A binder for this site on a phage tail protein from Edwardsiella piscicida faced a problem of mixed chemistry. The largely helical surface placed aliphatic and aromatic side chains among amides and charged groups, and any polar group stripped of its water would need a new partner. Every structure and binding effect described here, however plausible, was computed rather than measured.

Target sequence: MLYKELLLKPNSSPITIDAFGQKVTIRRLTAMELMEYNNSIDAEKGNAQALSELGVNLFLSALVHRDGSKPSPKELPTAAQVLSCQAQADILQAVTDVQRHSYGTLEEAKKN

The starting design was an 89-residue minibinder that met the target through its second and third helices: MKDISNFNREEVKKALEEAEKSLEIARKLVDEWERNGGSGDAEALRRRLNKILDLLIALFALAMMQGDTEKVKRANRDIFETALLKARV

A model of the two together, with the target as the first chain:
């Protein structure tokens, strides 16, 4: 198998977390996805709600089924729906878990 | 890691400033590590960077909770810089 094939095969590393009182599975985001998120936060000219929607969309994009397969769009709420139904502290915890998992810092966060 | 969940805006500002000082020290250590041909203890550098990154992610979330958009963006840029440093090690 060629390096091109081996190195482009994603290692999504799905894990189960607690979010909104439920067990959900999240994957690791790619480096590109994290860079795009960082750029979007930096460029955002709107208020705190617009920044929060970017965070919710990051979390939703990381959700996978237990087998690592992507949910269909109809299985997921919109960012606006999540913001209207869930506490900001719970939303930010979910977004933080995705960031920590993606950057590889989740185990150190648990030790505190 | 300190429990920072109840920090007010001034405490978040101070913690972010302290994290940024740690980031500057880490940047110098990575530069020195590279000048030495990568012969130093890379795992210790990665651990240092992971701790800074984790703290910055937590401060980002607190700034978001407080609606402090300028600190949100500041922490976001610091997260990005820290991740880039980690990639060099």
């Amino acid at each position: 198998m060629l390096y091109k094939e081996l190195l482009l095969k994603p290692n999504s590393s799905p894990i189960t977390i607690d979010a909104f009182g439920q067990k959900v599975t999240i994957r690791r985001l790619t480096a590109m996805e994290l860079m795009e998120y960082n750029n979007s936060i930096d460029a955002e000219k709107g208020n705190a709600q617009a920044l929060s929607e970017l965070g919710v969309n990051l979390f939703l994009s990381a959700l996978v089924h237990r087998d690592g397969s992507k949910p269909s769009p109809k299985e997921l709420p919109t960012a606006a729906q999540v913001l209207s139904c869930q506490a900001q502290a719970d939303i930010l915890q979910a977004v933080t878990d995705v960031q920590r998992h993606s950057y590889g810092t989740l185990e150190e966060a648990k030790k505190n | 890691m300190k429990d920072i969940s109840n920090f007010n805006r001034e405490e978040v500002k101070k913690a972010l400033e302290e994290a940024e000082k740690s980031l500057e020290i880490a940047r110098k250590l990575v530069d020195e590590w590279e000048r030495n041909g990568g012969s130093g203890d890379a795992e210790a550098l990665r651990r240092r960077l992971n701790k800074i990154l984790d703290l910055l992610i937590a401060l980002f979330a607190l700034a978001m909770m407080q609606g402090d958009t300028e600190k949100v963006k500041r922490a976001n840029r610091d997260i990005f810089e820290t991740a880039l440093l980690k990639a060099r090690v």

The first variant, with tryptophan in place of Ala58 on binder helix 2, was classed as reducing predicted affinity. Alanine had only grazed target Arg100, and the much larger indole did no more, while binder Met64 lost its contact with target Ser52. The added bulk seemed to offer nothing in return, and the starting design remained the running best.

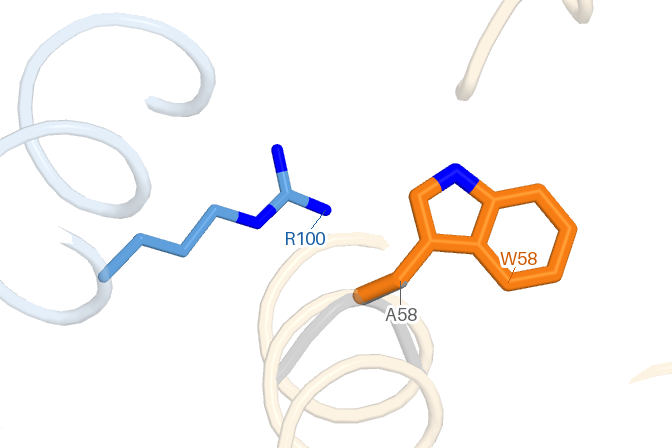
Tryptophan in place of binder Ala58 beside target Arg100, with the old side chain in gray, the new one in orange and target residues in blue. Dashes in these pictures mark polar contacts in a single prediction; a bond that most other predictions lack is treated as absent in the text.

Predicted affinity for the variant with asparagine in place of Lys73 went down sharply. From helix 3, the lysine had donated a hydrogen bond to the backbone of target Glu44. With asparagine, the binder could not be placed reliably on the target. A shorter, neutral side chain may have lacked the reach for that bond, as well as any attraction to the acidic residues nearby.

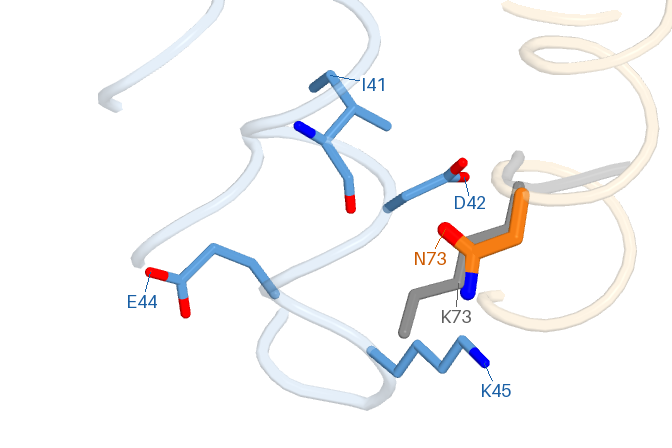
Asparagine in place of binder Lys73, with target Ile41, Asp42, Glu44 and Lys45.

Introduced into helix 3, isoleucine in place of Asn76 was a large setback for predicted binding. The asparagine had lain against target Asn38 and Ile41 and formed a hydrogen bond to the Asn38 backbone. The variant gave no dependable model of the complex. An isoleucine side chain cannot make that bond, and its branching close to the main chain may also have fitted poorly.

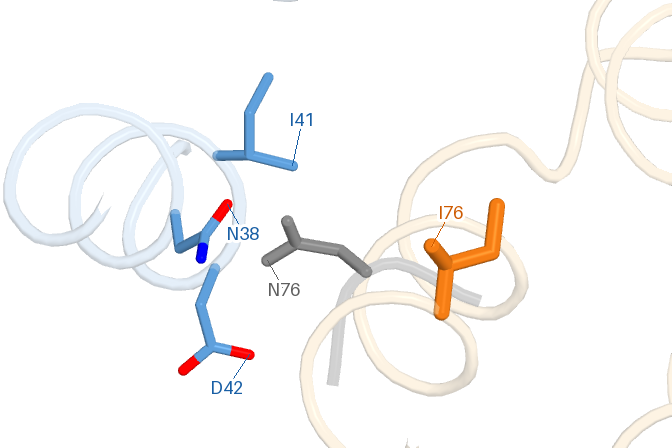
Isoleucine in place of binder Asn76, superimposed on the earlier design's pose, with target Asn38, Ile41 and Asp42.

With phenylalanine in place of Met64 on helix 2, the binder ranked below the running best in predicted binding. Methionine had nestled against target Leu51, Ser52 and Leu92, with its backbone hydrogen-bonded to target Gln88. The ring kept the packing but the hydrogen bond disappeared. Binder Phe60 also left target Ile41, although binder Asn76 gained a bond to target Asn38. A rigid ring probably forced adjustments that the flexible methionine had not required.

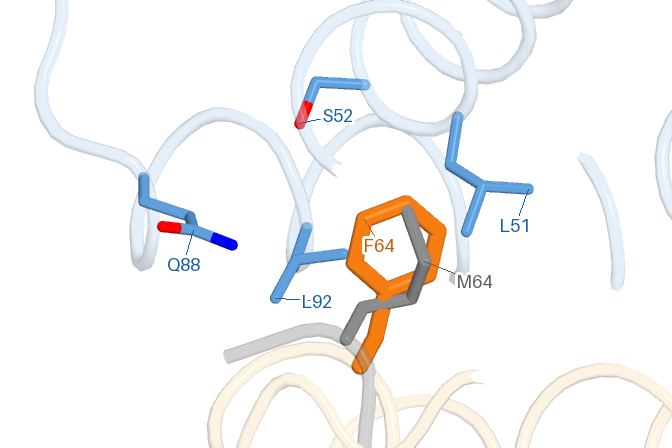
Phenylalanine in place of binder Met64, with target Leu51, Ser52, Gln88 and Leu92.

A variant combining valine in place of Asn76 with lysine in place of Ala83 was classed as strongly reducing predicted affinity. Both sites lay on helix 3, where Asn76 had bonded to the backbone of target Asn38 and Ala83 had rested on target Tyr103. No trustworthy arrangement of the two proteins emerged. The result echoed the earlier loss of the amide at position 76, but the lysine's share could not be separated.

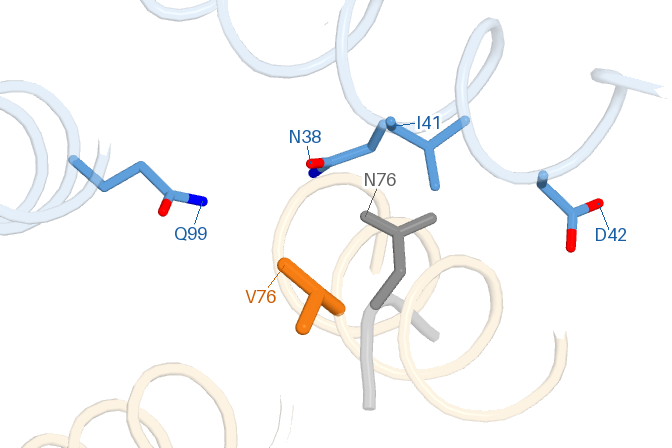
Valine in place of binder Asn76, superimposed on the earlier design's pose, with target Asn38, Ile41, Asp42 and Gln99.

For the variant with isoleucine in place of Lys86, predicted affinity went down. This helix 3 lysine had hydrogen-bonded to the backbone of target Tyr103, whereas isoleucine found no lasting partner. Farther away, binder Asp54 parted from target Ala109 and binder Phe60 from target Ile41, and binder Asn76 bonded to the side chain of target Asn38 instead of its backbone. The lysine may therefore have helped to seat the whole binder.

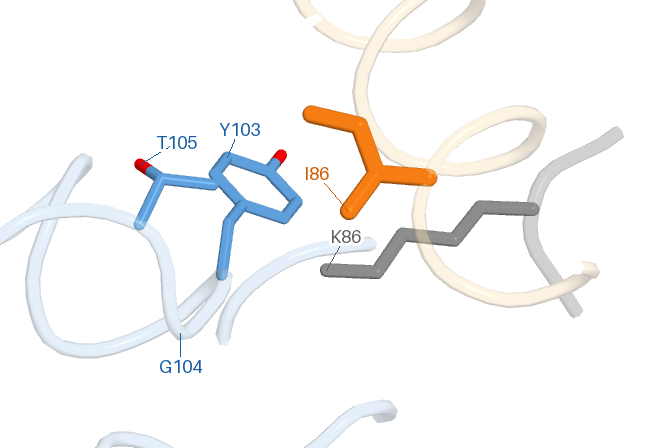
Isoleucine in place of binder Lys86, with target Tyr103, Gly104 and Thr105.

Introduced together into helix 2, valine in place of Ile57 and tyrosine in place of Met65 were a major setback for modelled binding. Valine kept the isoleucine's contacts with target Thr96 and Arg100 but fell short of Gln99. Tyrosine stayed on target Leu92 while exchanging Ala89 for Gln88, and binder Met64 lost target Ser52. Thinner packing at one site or an awkward ring at the other could have been responsible.

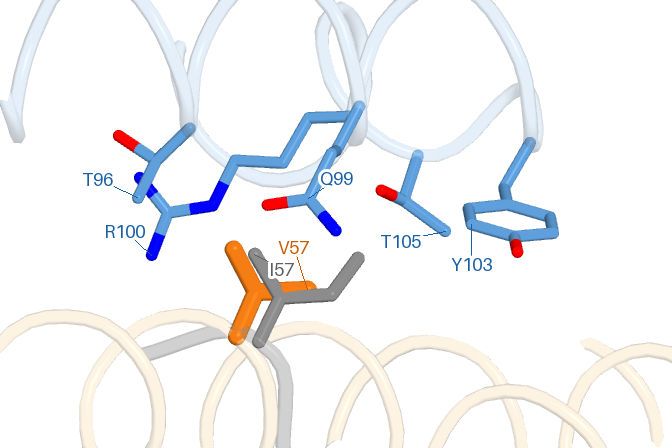
Valine in place of binder Ile57, with target Thr96, Gln99, Arg100, Tyr103 and Thr105.

With arginine in place of Phe60 on helix 2, the binder was predicted to rank above the running best. Phenylalanine had simply leaned on target Ile41. Arginine preserved that contact and added hydrogen bonds to target Asn38 and Gln99, suggesting that a hydrocarbon stem with a polar tip suited a nonpolar spot flanked by amides. Binder Ser5 also gained a backbone hydrogen bond to target Gln88 and a contact with Ala89. In exchange, binder Ile57, Met64 and Thr69 lost their packing against target Arg100, Ser52 and Leu51, respectively. Arg60 was carried forward.

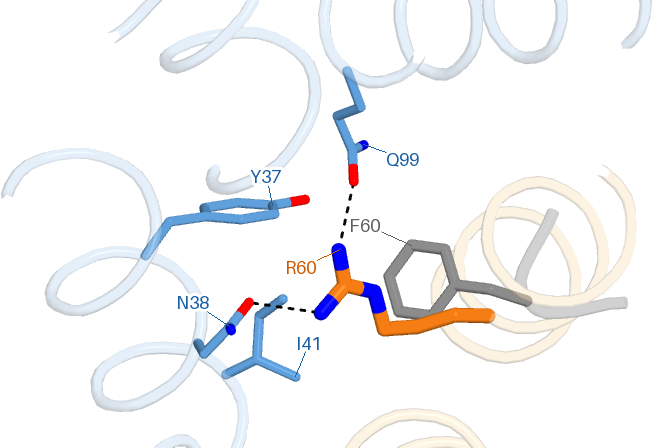
Arginine in place of binder Phe60, with target Tyr37, Asn38, Ile41 and Gln99.

On this new background, leucine in place of Met64 was classed as greatly lowering predicted affinity. Met64 had by then settled against target Ile41 and Leu51, and with leucine the binding geometry became uncertain. Because the two side chains are similar in size and both nonpolar, shape was the likelier cause. Forked leucine, like the earlier ring, may have been unable to follow methionine's path.

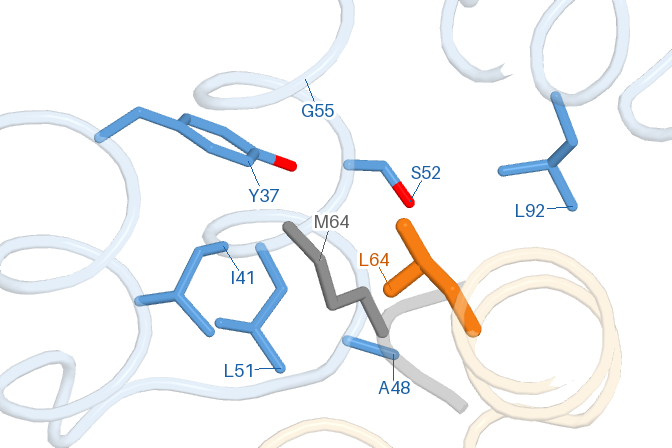
Leucine in place of binder Met64, with target Tyr37, Ile41, Ala48, Leu51, Ser52, Gly55 and Leu92.

Predicted affinity for the variant with tyrosine in place of Leu53 and serine in place of Gly67 fell steeply. Leu53 on helix 2 had packed against target Tyr103, while Gly67, in a binder loop, had just brushed target Ala48 and Leu51. The modelled complex was too uncertain to interpret. Tyrosine might have crowded the target's ring, or serine might have strained a turn that needed glycine, but neither mutation was tried alone.

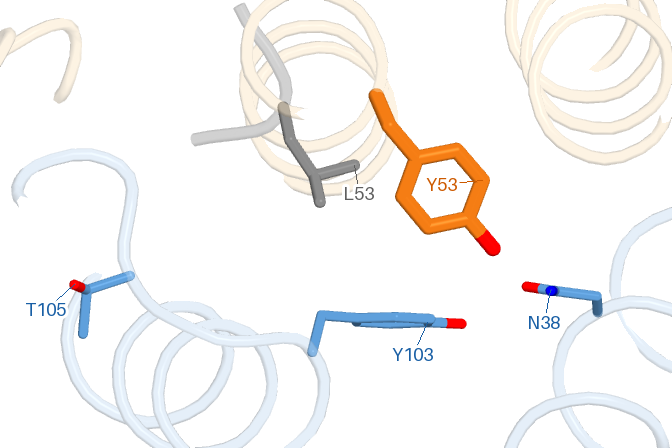
Tyrosine in place of binder Leu53, with target Asn38, Tyr103 and Thr105.

Introduced into helix 2, serine in place of Met65 was a setback for predicted binding. Methionine had lain across target Gln88 and Ile91, whereas serine made only glancing contact with target Ala48, Ser52 and Gln88. The small hydroxyl side chain presumably left bare a surface that the longer, nonpolar one had covered.

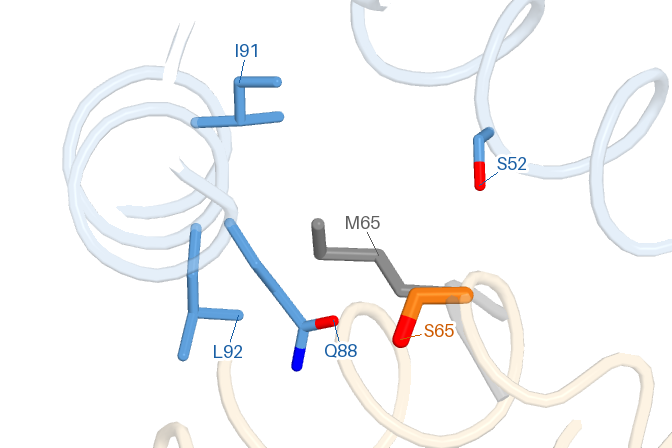
Serine in place of binder Met65, with target Ser52, Gln88, Ile91 and Leu92.

With arginine in place of Met64, the design was expected to rank far below the running best as a binder. Methionine's packing on target Ile41 and Leu51 gave way to a complex with no well-defined placement. Arginine had found amide partners at position 60, but here it probably brought a bulky charged group into a snug, nonpolar space.

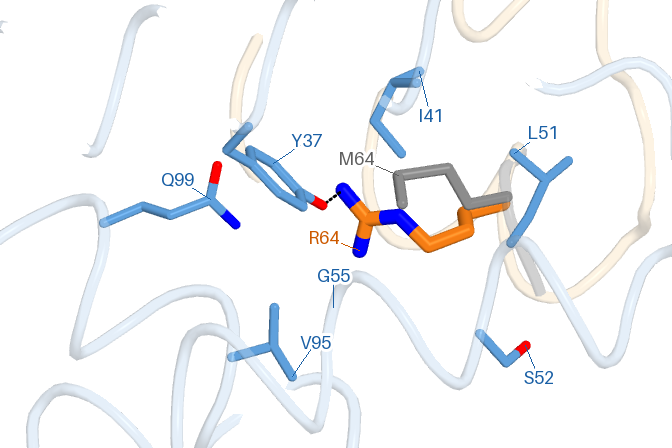
Arginine in place of binder Met64, with target Tyr37, Ile41, Leu51, Ser52, Gly55, Val95 and Gln99.

The variant with histidine in place of Met1 was classed as roughly neutral for predicted affinity. At the binder's amino terminus, methionine had only skimmed target Arg100 and Asn112, and histidine held no persistent contact. Little seemed to be at stake there, and Met1 was retained.

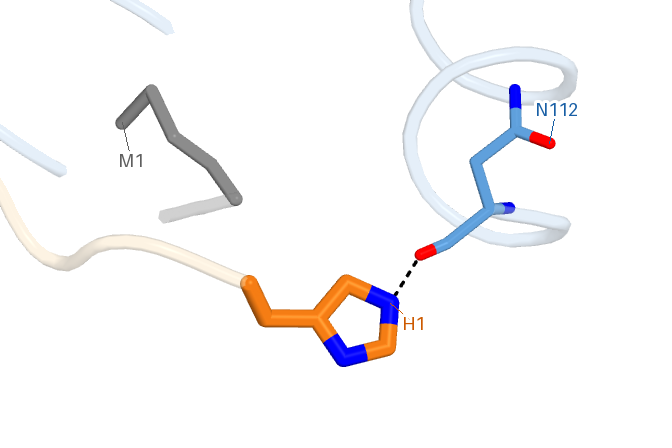
Histidine in place of binder Met1, with the old binder superimposed on the new pose and target Asn112 shown.

Predicted affinity for the variant with glutamine in place of Phe80 went up. Although this helix 3 ring had touched target Asn38 in the starting design, it had no stable partner in the running best. Glutamine approached Asn38 only lightly, so the contacts did not really explain the gain. An amide may simply have been better suited to a polar, partly wet edge. Gln80 joined Arg60 in the running best.

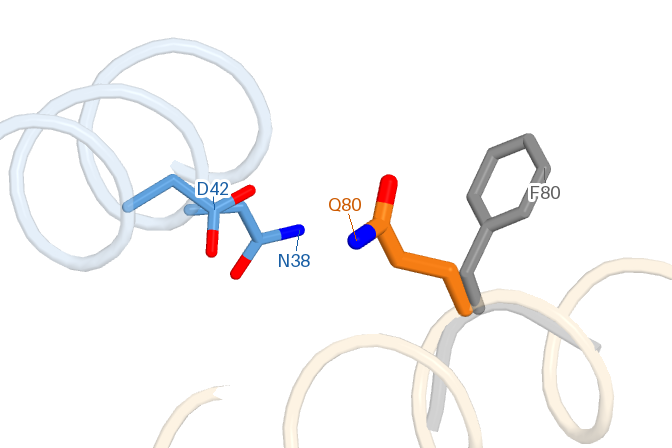
Glutamine in place of binder Phe80, with target Asn38 and Asp42.

Introduced into this binder as a pair, serine in place of Asp54 and valine in place of Ile79 were an improvement for predicted binding. On helix 2, aspartate had packed against target Arg100 and formed a salt bridge with it. Serine instead hydrogen-bonded to that arginine through both its side chain and its backbone. On helix 3, valine grazed target Tyr103 as isoleucine had, while binder Val72 gained packing on target Leu51 and binder Asn76 on target Ile41. The smaller side chains may have let the helices settle closer, though neither could be credited alone. Both were carried forward.

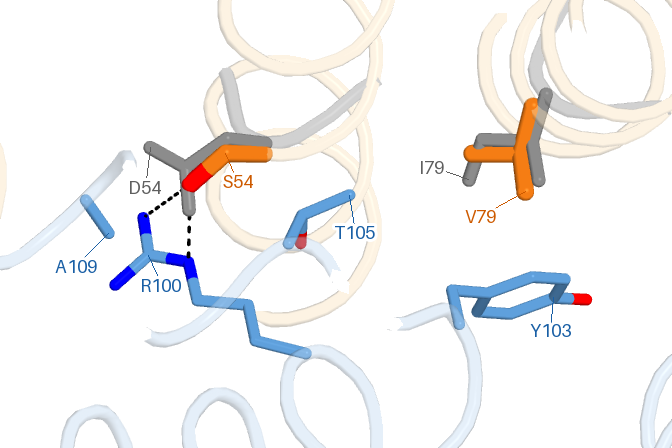
Serine in place of binder Asp54 and valine in place of binder Ile79, with target Arg100, Tyr103, Thr105 and Ala109.

With valine in place of Ile57 and glutamine in place of Met64, the binder was predicted to rank alongside the running best. Valine held on to target Gln99 and Tyr103 but gave up Thr96 and Arg100. Glutamine reproduced methionine's packing on target Ile41 and Leu51 and added hydrogen bonds to target Tyr37 and the Leu51 backbone. Binder Asn76 and Val79 also gained packing on target Asn38 and Tyr103, respectively. Gains and losses may have cancelled, and glutamine's tolerance in this pair fitted a preference for a slender, flexible, uncharged side chain at position 64. Neither mutation was kept.

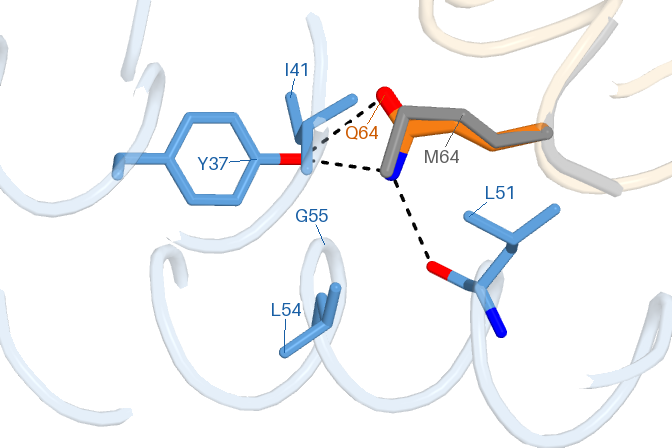
Glutamine in place of binder Met64, with target Tyr37, Ile41, Leu51, Leu54 and Gly55.

The best design overall carried Ser54, Arg60, Val79 and Gln80. It ranked far above the starting design in predicted binding, and its interface was modelled with confidence.

Final sequence: MKDISNFNREEVKKALEEAEKSLEIARKLVDEWERNGGSGDAEALRRRLNKILSLLIALRALAMMQGDTEKVKRANRDVQETALLKARV

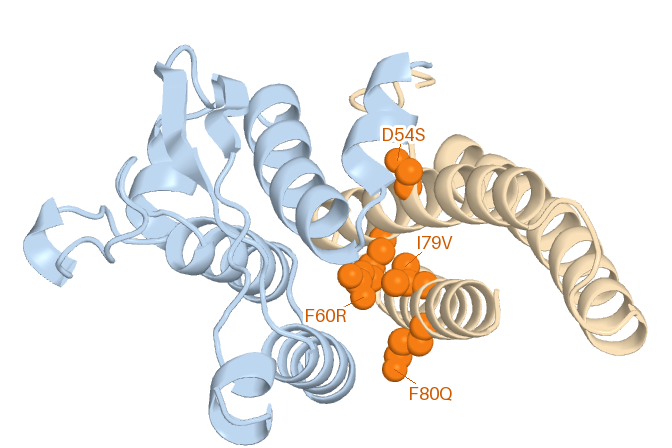
The final complex, with the target in pale blue, the binder in pale orange and the side chains that differ from the start as orange spheres.

The predictions favored a binder whose second helix combined nonpolar packing with well-placed polar groups. Binder Leu53 covered target Tyr103 and Thr105, and binder Ile57 lay against target Thr96, Gln99, Arg100 and Tyr103, though both were changed only in paired mutations. Position 64 favored a slim, neutral chain such as methionine against target Ile41 and Leu51, and position 65 a long, nonpolar one over target Gln88, Ile91 and Leu92. Position 60 did better with arginine, which could pack on target Tyr37 and Ile41 while bonding to Asn38 and Gln99. Serine at position 54, facing target Arg100, was favored in company with valine at 79.

On the third helix, the predictions favored hydrogen-bond donors able to reach the target's backbone. These were binder Asn76 for target Asn38, binder Lys86 for target Tyr103, and binder Lys73, although its bond to target Glu44 in the starting complex was absent from the final one. They also preferred an amide to a ring at position 80. They weighed against shortening Lys73, making position 76 or 86 aliphatic, adding a bulky ring at 58, shrinking Met65 to serine, or putting a ring, a forked hydrocarbon or a positive charge at 64.